The target was RNA polymerase sigma-70 factor from Bacteroidaceae, possibly a single domain of it: MFKTSELEELFKENYDALCMFSMHYVEGFEAAEDIVMDSFSKLYEKVSAGEKIVSPKLYLYQMTKNASIDYVRKKLNLSPIVWRVPSGCLKPRWMS

The starting design was a 64-residue minibinder: SLREFYRKVAETFVDALEEMREKDPEMYREELSDYLNMISSGSYSEEFADILLPLIEEFIEKNQ

Co-folded model of the target and the binder:
């Protein structure tokens, strides 16, 4: 149902929120960005291959959560996540 | 501005919660609880929490 061009626009609209969402679990903004980009690439491939994804936004959040948890489990089995709010790729001034 | 950025993110979080509630109730319960815990424990910046909490409260009230 969704075209890849519509999926790209959805991703642009949700990129910052998805990164912040990933940072519930991961400490580094760069790690969050990598996870979010990887999740989008996987969804993009599915849509490009003709899979019907009813709710791409929800699917991205599900994928991002799962990947974020896997990342943390590999590193340190769920340490507390330091909250960060990206501003375009910039870190908050202090502490967020 | 940073406040405009926080508002866009907070609104997107609530939009995602709405979709979770309808299509993945288990994830909805987990994420809603996590958001509320992060707010109450002071884990979010005060500025973000001040924006997010009212939106979540409004969402919960609307969906009781």

The site lay mostly on target helices. One stretch ran from Asn14 to Tyr25 and included Ala17, Met20, Phe21 and His24. The other began at a loop holding Val54 and Ser55 and continued through Lys57, Leu58, Tyr61, Gln62 and Lys65. Nothing was measured: every structure and outcome here was computed.

The first design, with phenylalanine in place of the binder's loop residue Tyr44, was predicted to impair binding. Tyrosine had hydrogen-bonded to target His24, and the variant could not be placed confidently on the target. The two side chains differ only by a hydroxyl, so that bond probably mattered. The starting sequence remained the working design.

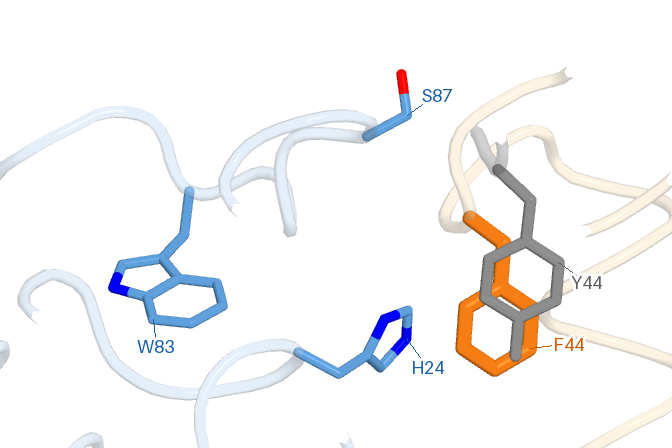
Phenylalanine in place of Tyr44 near target His24, Trp83 and Ser87, with the old side chain gray, the new one orange and target residues blue. The close-ups each come from a single predicted structure, whose polar contacts are dashed; the description keeps to bonds found in a majority of the models.

Histidine in place of the binder's Met20, on helix 1, ranked worse and was dropped. Methionine had rested against target Tyr61, whereas the variant had no reliable pose. A stiffer, more polar ring may have been a poor match for that aromatic surface.

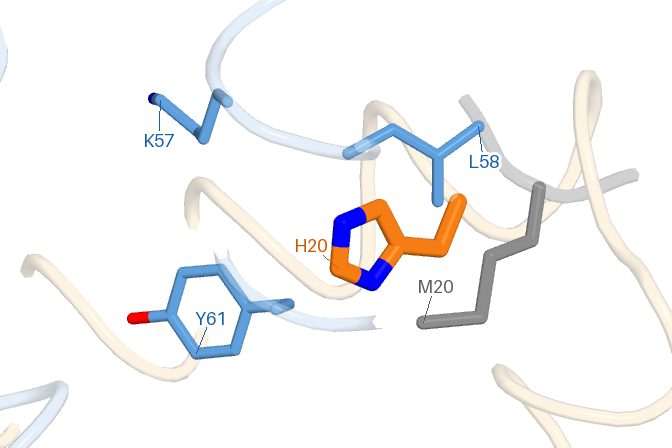
Histidine in place of binder Met20, with target Lys57, Leu58 and Tyr61.

Phenylalanine in place of Met27, on helix 2, brought a large predicted gain and became part of the working design. Methionine had touched target Phe21, Tyr61, Gln62 and Lys65; the ring kept Tyr61 and Gln62 and reached Leu58. Binder Glu19 and Lys23 lost their contacts with Leu58, and Glu31 its hydrogen bond to target Tyr25. A broad, rigid hydrophobic face apparently suited this patch enough to outweigh those losses.

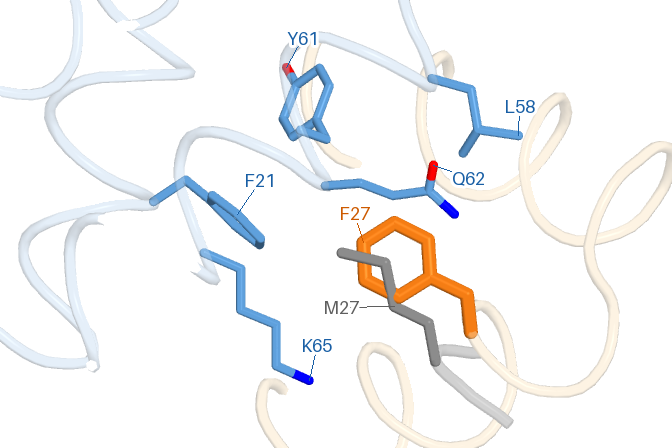
Phenylalanine in place of Met27, with target Phe21, Leu58, Tyr61, Gln62 and Lys65.

A design with valine in place of Thr12, on helix 1, and alanine in place of Phe27 came out far behind in the prediction. Threonine had lain against target Asn14 and Ala17, and the variant's position was uncertain. Removing the ring was a plausible cause, but a hydroxyl went too, and neither substitution was tested alone. Both were discarded.

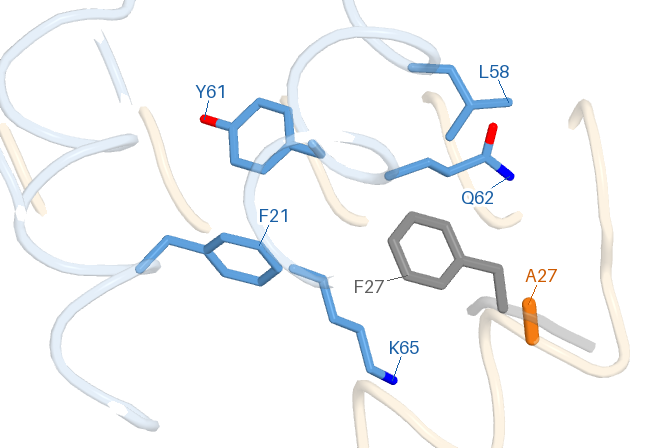
Alanine in place of Phe27, laid onto the earlier pose, with target Phe21, Leu58, Tyr61, Gln62 and Lys65.

Glutamine in place of Phe13, on helix 1, was predicted to improve binding and was carried forward. The ring had covered target Ala17, Met20 and Phe21. Glutamine retained only Ala17 but hydrogen-bonded to its backbone, which may have repaid the lost hydrophobic contact.

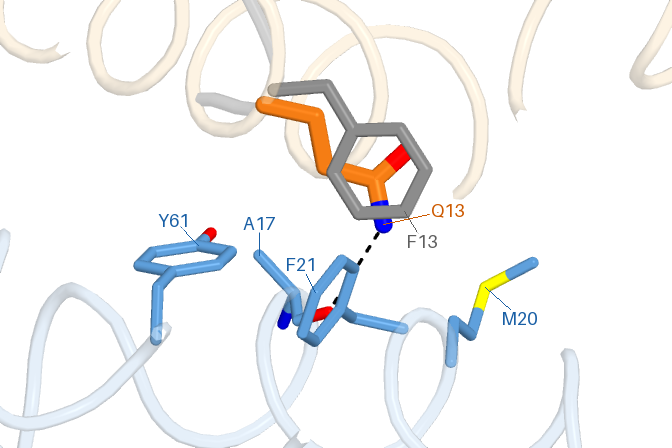
Glutamine in place of Phe13, the old binder laid onto the new pose, with target Ala17, Met20, Phe21 and Tyr61.

Methionine in place of Phe27 together with lysine in place of Met38, both on helix 2, left the ranking essentially level, and neither was kept. Methionine at 27 exchanged target Leu58 for Lys65, while lysine at 38 lay against target His24 as its predecessor had. Binder Asp34 gained a hydrogen bond to His24, and Lys23 touched Leu58 again. Opposing effects may have cancelled.

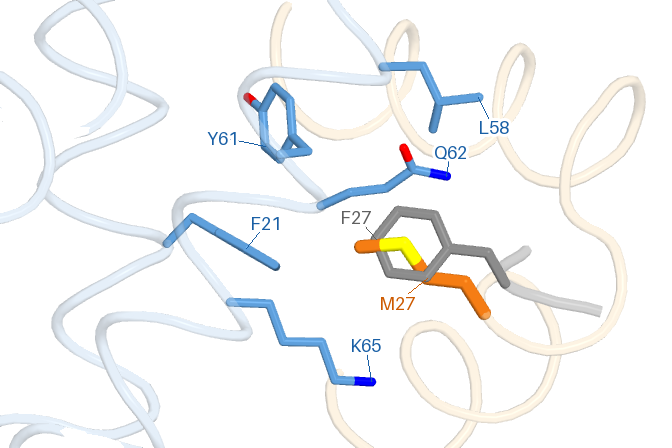
Methionine in place of Phe27, with target Phe21, Leu58, Tyr61, Gln62 and Lys65.

Asparagine in place of Lys23, on helix 1, made no appreciable difference to the prediction. Lysine had only grazed target Val54, Ser55 and Leu58, and asparagine grazed the latter two, so little seemed to be at stake. The working design kept lysine.

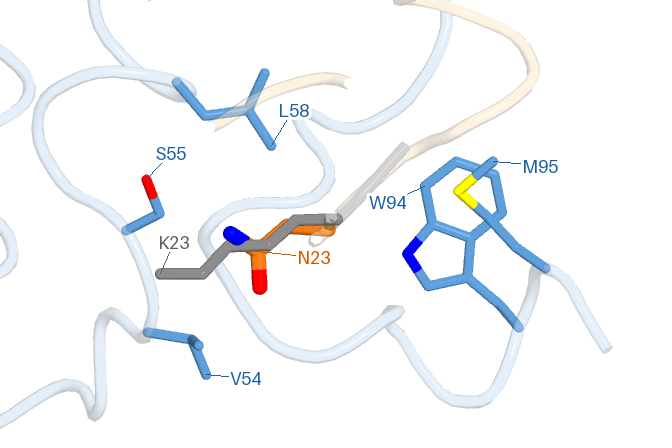
Asparagine in place of Lys23, with target Val54, Ser55, Leu58, Trp94 and Met95.

With tyrosine in place of Val9, on helix 1, the design ranked far worse and was set aside. Valine had fitted against target Asp16, Ala17 and Met20. Tyrosine hydrogen-bonded to target His24 and the backbone of Met20, but the binder shifted, losing contacts with Asp16 and Asn14 and the salt bridge from its Glu30 to target Lys65. The ring was probably too large for the original arrangement.

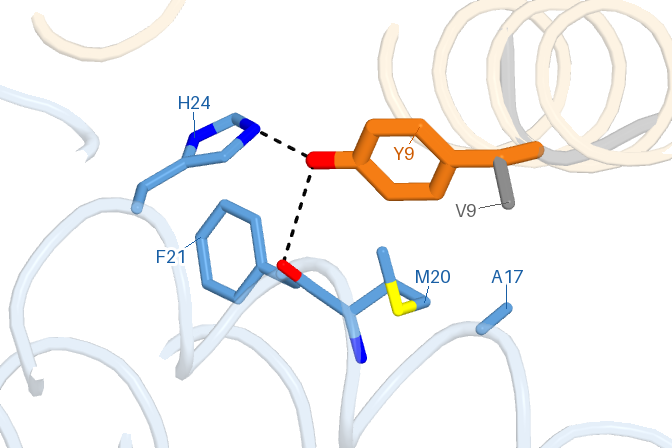
Tyrosine in place of Val9, the old binder laid onto the new pose, with target Ala17, Met20, Phe21 and His24.

Arginine in place of Glu19, also on helix 1, caused a large predicted loss, so glutamate stayed. It had hydrogen-bonded to target Ser55, and no dependable pose emerged with arginine. The longer side chain cannot readily accept a hydrogen bond, and its positive charge may have been unwelcome near target Lys57.

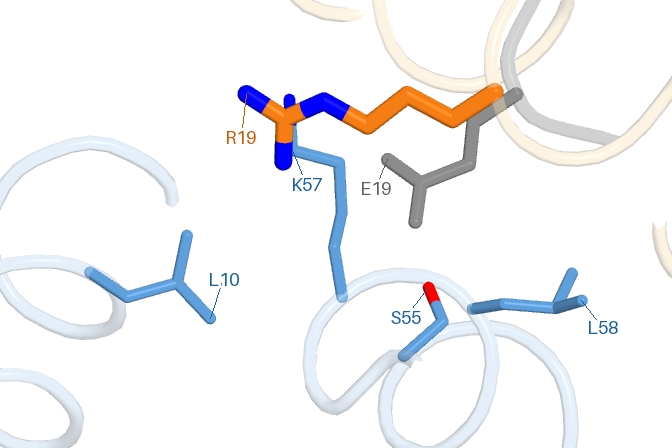
Arginine in place of Glu19, laid onto the earlier pose, with target Leu10, Ser55, Lys57 and Leu58.

Glutamine in place of Glu19, combined with valine in place of Met38, came out behind in the prediction and was not adopted. The bond to target Ser55 and the contact with His24 both survived, and binder Asp15 even gained a salt bridge to target Lys57. The contacts did not explain the result; either the lost charge or the shorter side chain could have contributed.

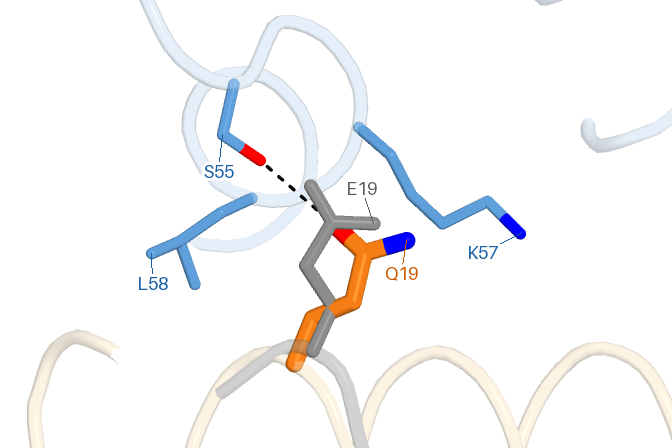
Glutamine in place of Glu19, with target Ser55, Lys57 and Leu58.

On its own, methionine in place of Phe27 ranked worse, and the ring was retained. Position 27 again traded target Leu58 for Lys65, while packing loosened between binder Glu31 and Lys65 and between binder Tyr44 and target His24. This supported the value of phenylalanine and suggested that Lys38 had offset its absence in the earlier pair.

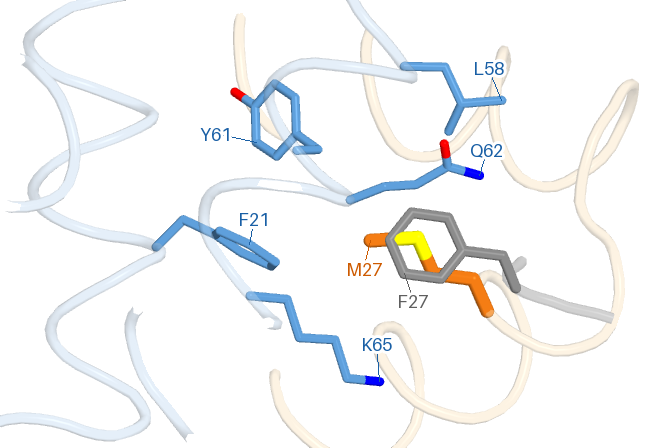
Methionine in place of Phe27, with target Phe21, Leu58, Tyr61, Gln62 and Lys65.

Tyrosine in place of Ala16, on helix 1, and asparagine in place of Phe27 were together predicted to impair binding severely. Alanine had touched target Tyr61, and tyrosine added Phe21 and Leu58, but Asn27 made no lasting contact. The binder moved, its Met20 leaving Tyr61 and its Glu30 leaving Lys65. Crowding at 16, the missing ring at 27, or both could have been responsible, and neither substitution was kept.

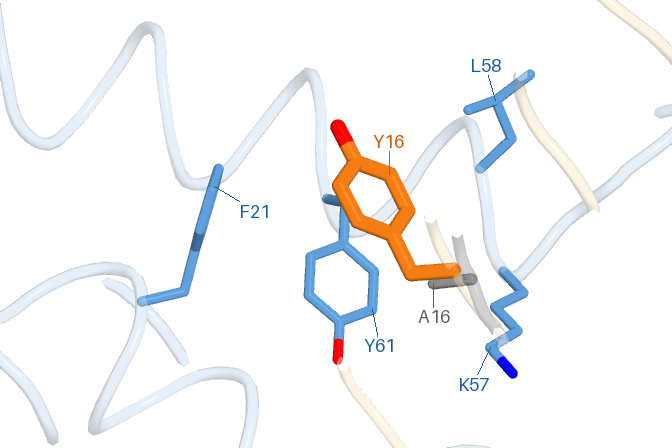
Tyrosine in place of Ala16, the old binder laid onto the new pose, with target Phe21, Lys57, Leu58 and Tyr61.

Arginine in place of both Glu19 and helix 2's Glu30 ranked far worse, leaving the working design unchanged. The glutamates had engaged target Ser55 and Lys65 respectively, and the variant's placement was unreliable. Repulsion between Arg30 and Lys65 was conceivable, but Arg19 alone had already produced a large predicted loss.

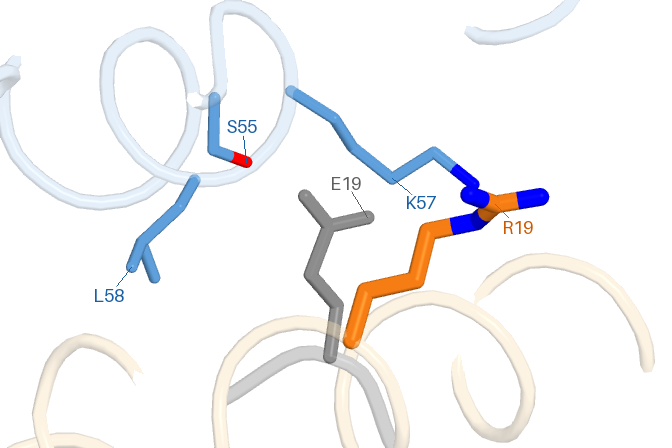
Arginine in place of Glu19, laid onto the earlier pose, with target Ser55, Lys57 and Leu58.

Tyrosine in place of Glu30 fell far behind in the prediction and was dropped. The salt bridge to target Lys65 disappeared, and the binder took a different pose, with tyrosine against target Leu58 and hydrogen-bonded to the backbone of Ser87. The charge pair had probably helped to fix the binder's orientation.

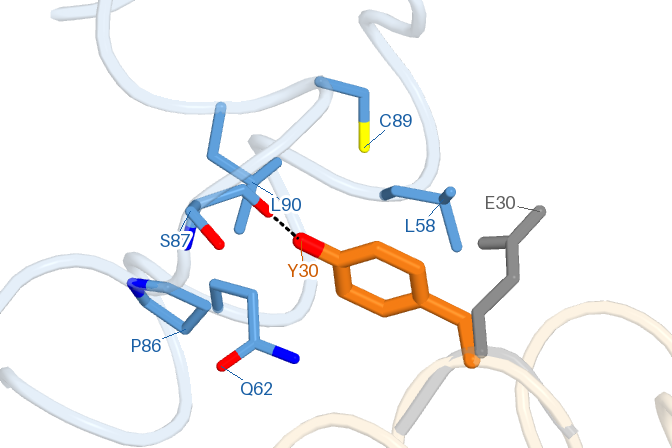
Tyrosine in place of Glu30, the old binder laid onto the new pose, with target Leu58, Gln62, Pro86, Ser87, Cys89 and Leu90.

Arginine in place of Phe5, on helix 1, with tryptophan in place of Phe27 gave a predicted loss, and both were left out. Arginine turned a packing contact with target Asp16 into a salt bridge, and tryptophan touched the same residues as phenylalanine. However, binder Asp24 lost its hydrogen bond to target Gln62, and Glu31 its packing against Lys65. The larger ring may have displaced its neighbors, though the two substitutions could not be separated.

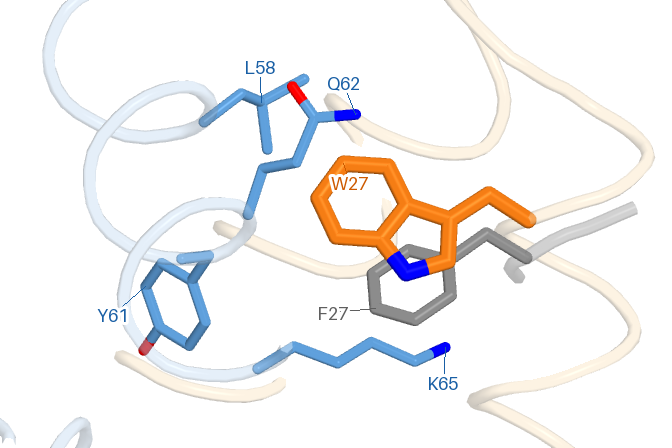
Tryptophan in place of Phe27, with target Leu58, Tyr61, Gln62 and Lys65.

Phenylalanine in place of Gln13 and leucine in place of Asp34, on helix 2, came out ahead in the prediction, and both entered the working design. The restored ring gave up the backbone hydrogen bond and spread across target Ala17, Met20, Phe21, His24 and Trp83. Aspartate had formed a hydrogen bond with target Tyr25 and a salt bridge with Lys65; leucine lay against His24 instead. Since glutamine had earlier ranked above phenylalanine, the ring's value may have depended on Leu34, perhaps through a more continuous hydrophobic surface. Leucine was not tested alone.

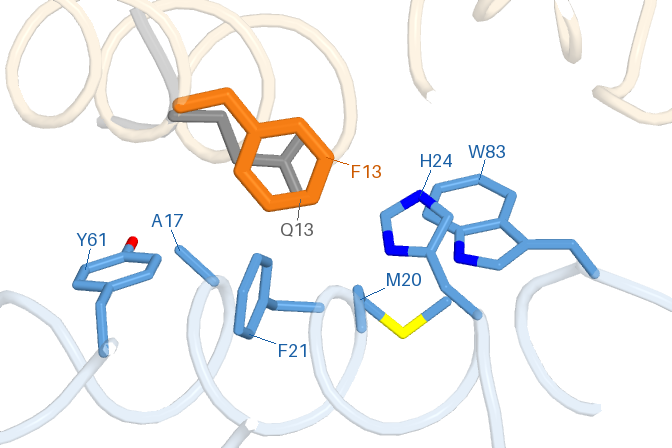
Phenylalanine in place of Gln13, the old binder laid onto the new pose, with target Ala17, Met20, Phe21, His24, Tyr61 and Trp83.

In this background, asparagine in place of Lys23 ranked about the same and was not retained. Lysine now rested on target Leu58, which asparagine only brushed, and the binder lost contacts with target Phe21 and Tyr25. The level outcome suggested that position 23 was peripheral.

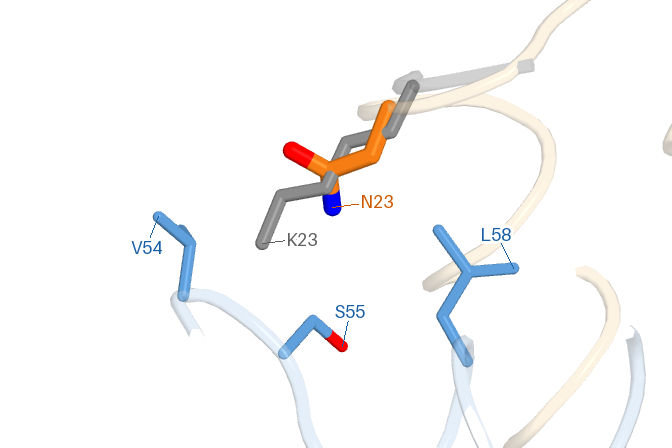
Asparagine in place of Lys23, with target Val54, Ser55 and Leu58.

Serine in place of Thr12 was predicted to improve binding and was kept. Threonine had packed against target Ala17, whereas serine hydrogen-bonded to Asn14 and Tyr61. Binder Phe13 also reached Tyr61, and Asp15 formed a salt bridge with target Lys57. Removing the methyl group probably freed the hydroxyl to link the two stretches of the site.

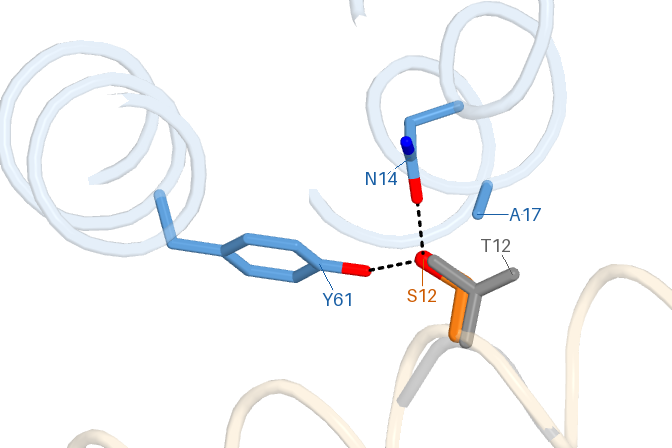
Serine in place of Thr12, the old binder laid onto the new pose, with target Asn14, Ala17 and Tyr61.

That design was the best overall, ranking far better than the start with a confidently predicted interface. It differed from the start by Ser12, Phe27 and Leu34: SLREFYRKVAESFVDALEEMREKDPEFYREELSLYLNMISSGSYSEEFADILLPLIEEFIEKNQ

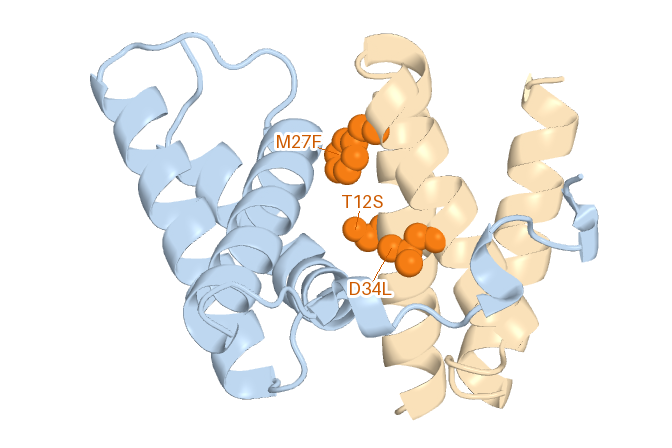
The whole final complex, target pale blue and binder pale orange, with side chains that differ from the start as orange spheres.

The predictions favored a hydrophobic center over target Phe21, Leu58 and Tyr61, supplied chiefly by phenylalanine at binder position 27 and supported by methionine at 20. Phenylalanine at 13 was favored when paired with leucine at 34, which lay against target His24; with aspartate at 34, glutamine ranked better at 13. Around that center they favored specific polar partners on the binder: serine at 12 for target Asn14 and Tyr61, glutamate at 19 for Ser55, glutamate at 30 for Lys65, and tyrosine at 44 for His24. Position 23 tolerated either lysine or asparagine.

The predictions weighed against bulk at 9, histidine at 20, positive charge at 19, and removal of the acid at 30 or the hydroxyl at 44. Less certainly, because the evidence came from paired substitutions, they favored keeping 16 small and avoiding alanine, asparagine or tryptophan at 27. Above all, they favored side chains that fitted the existing pose over larger ones that made new contacts while moving the binder.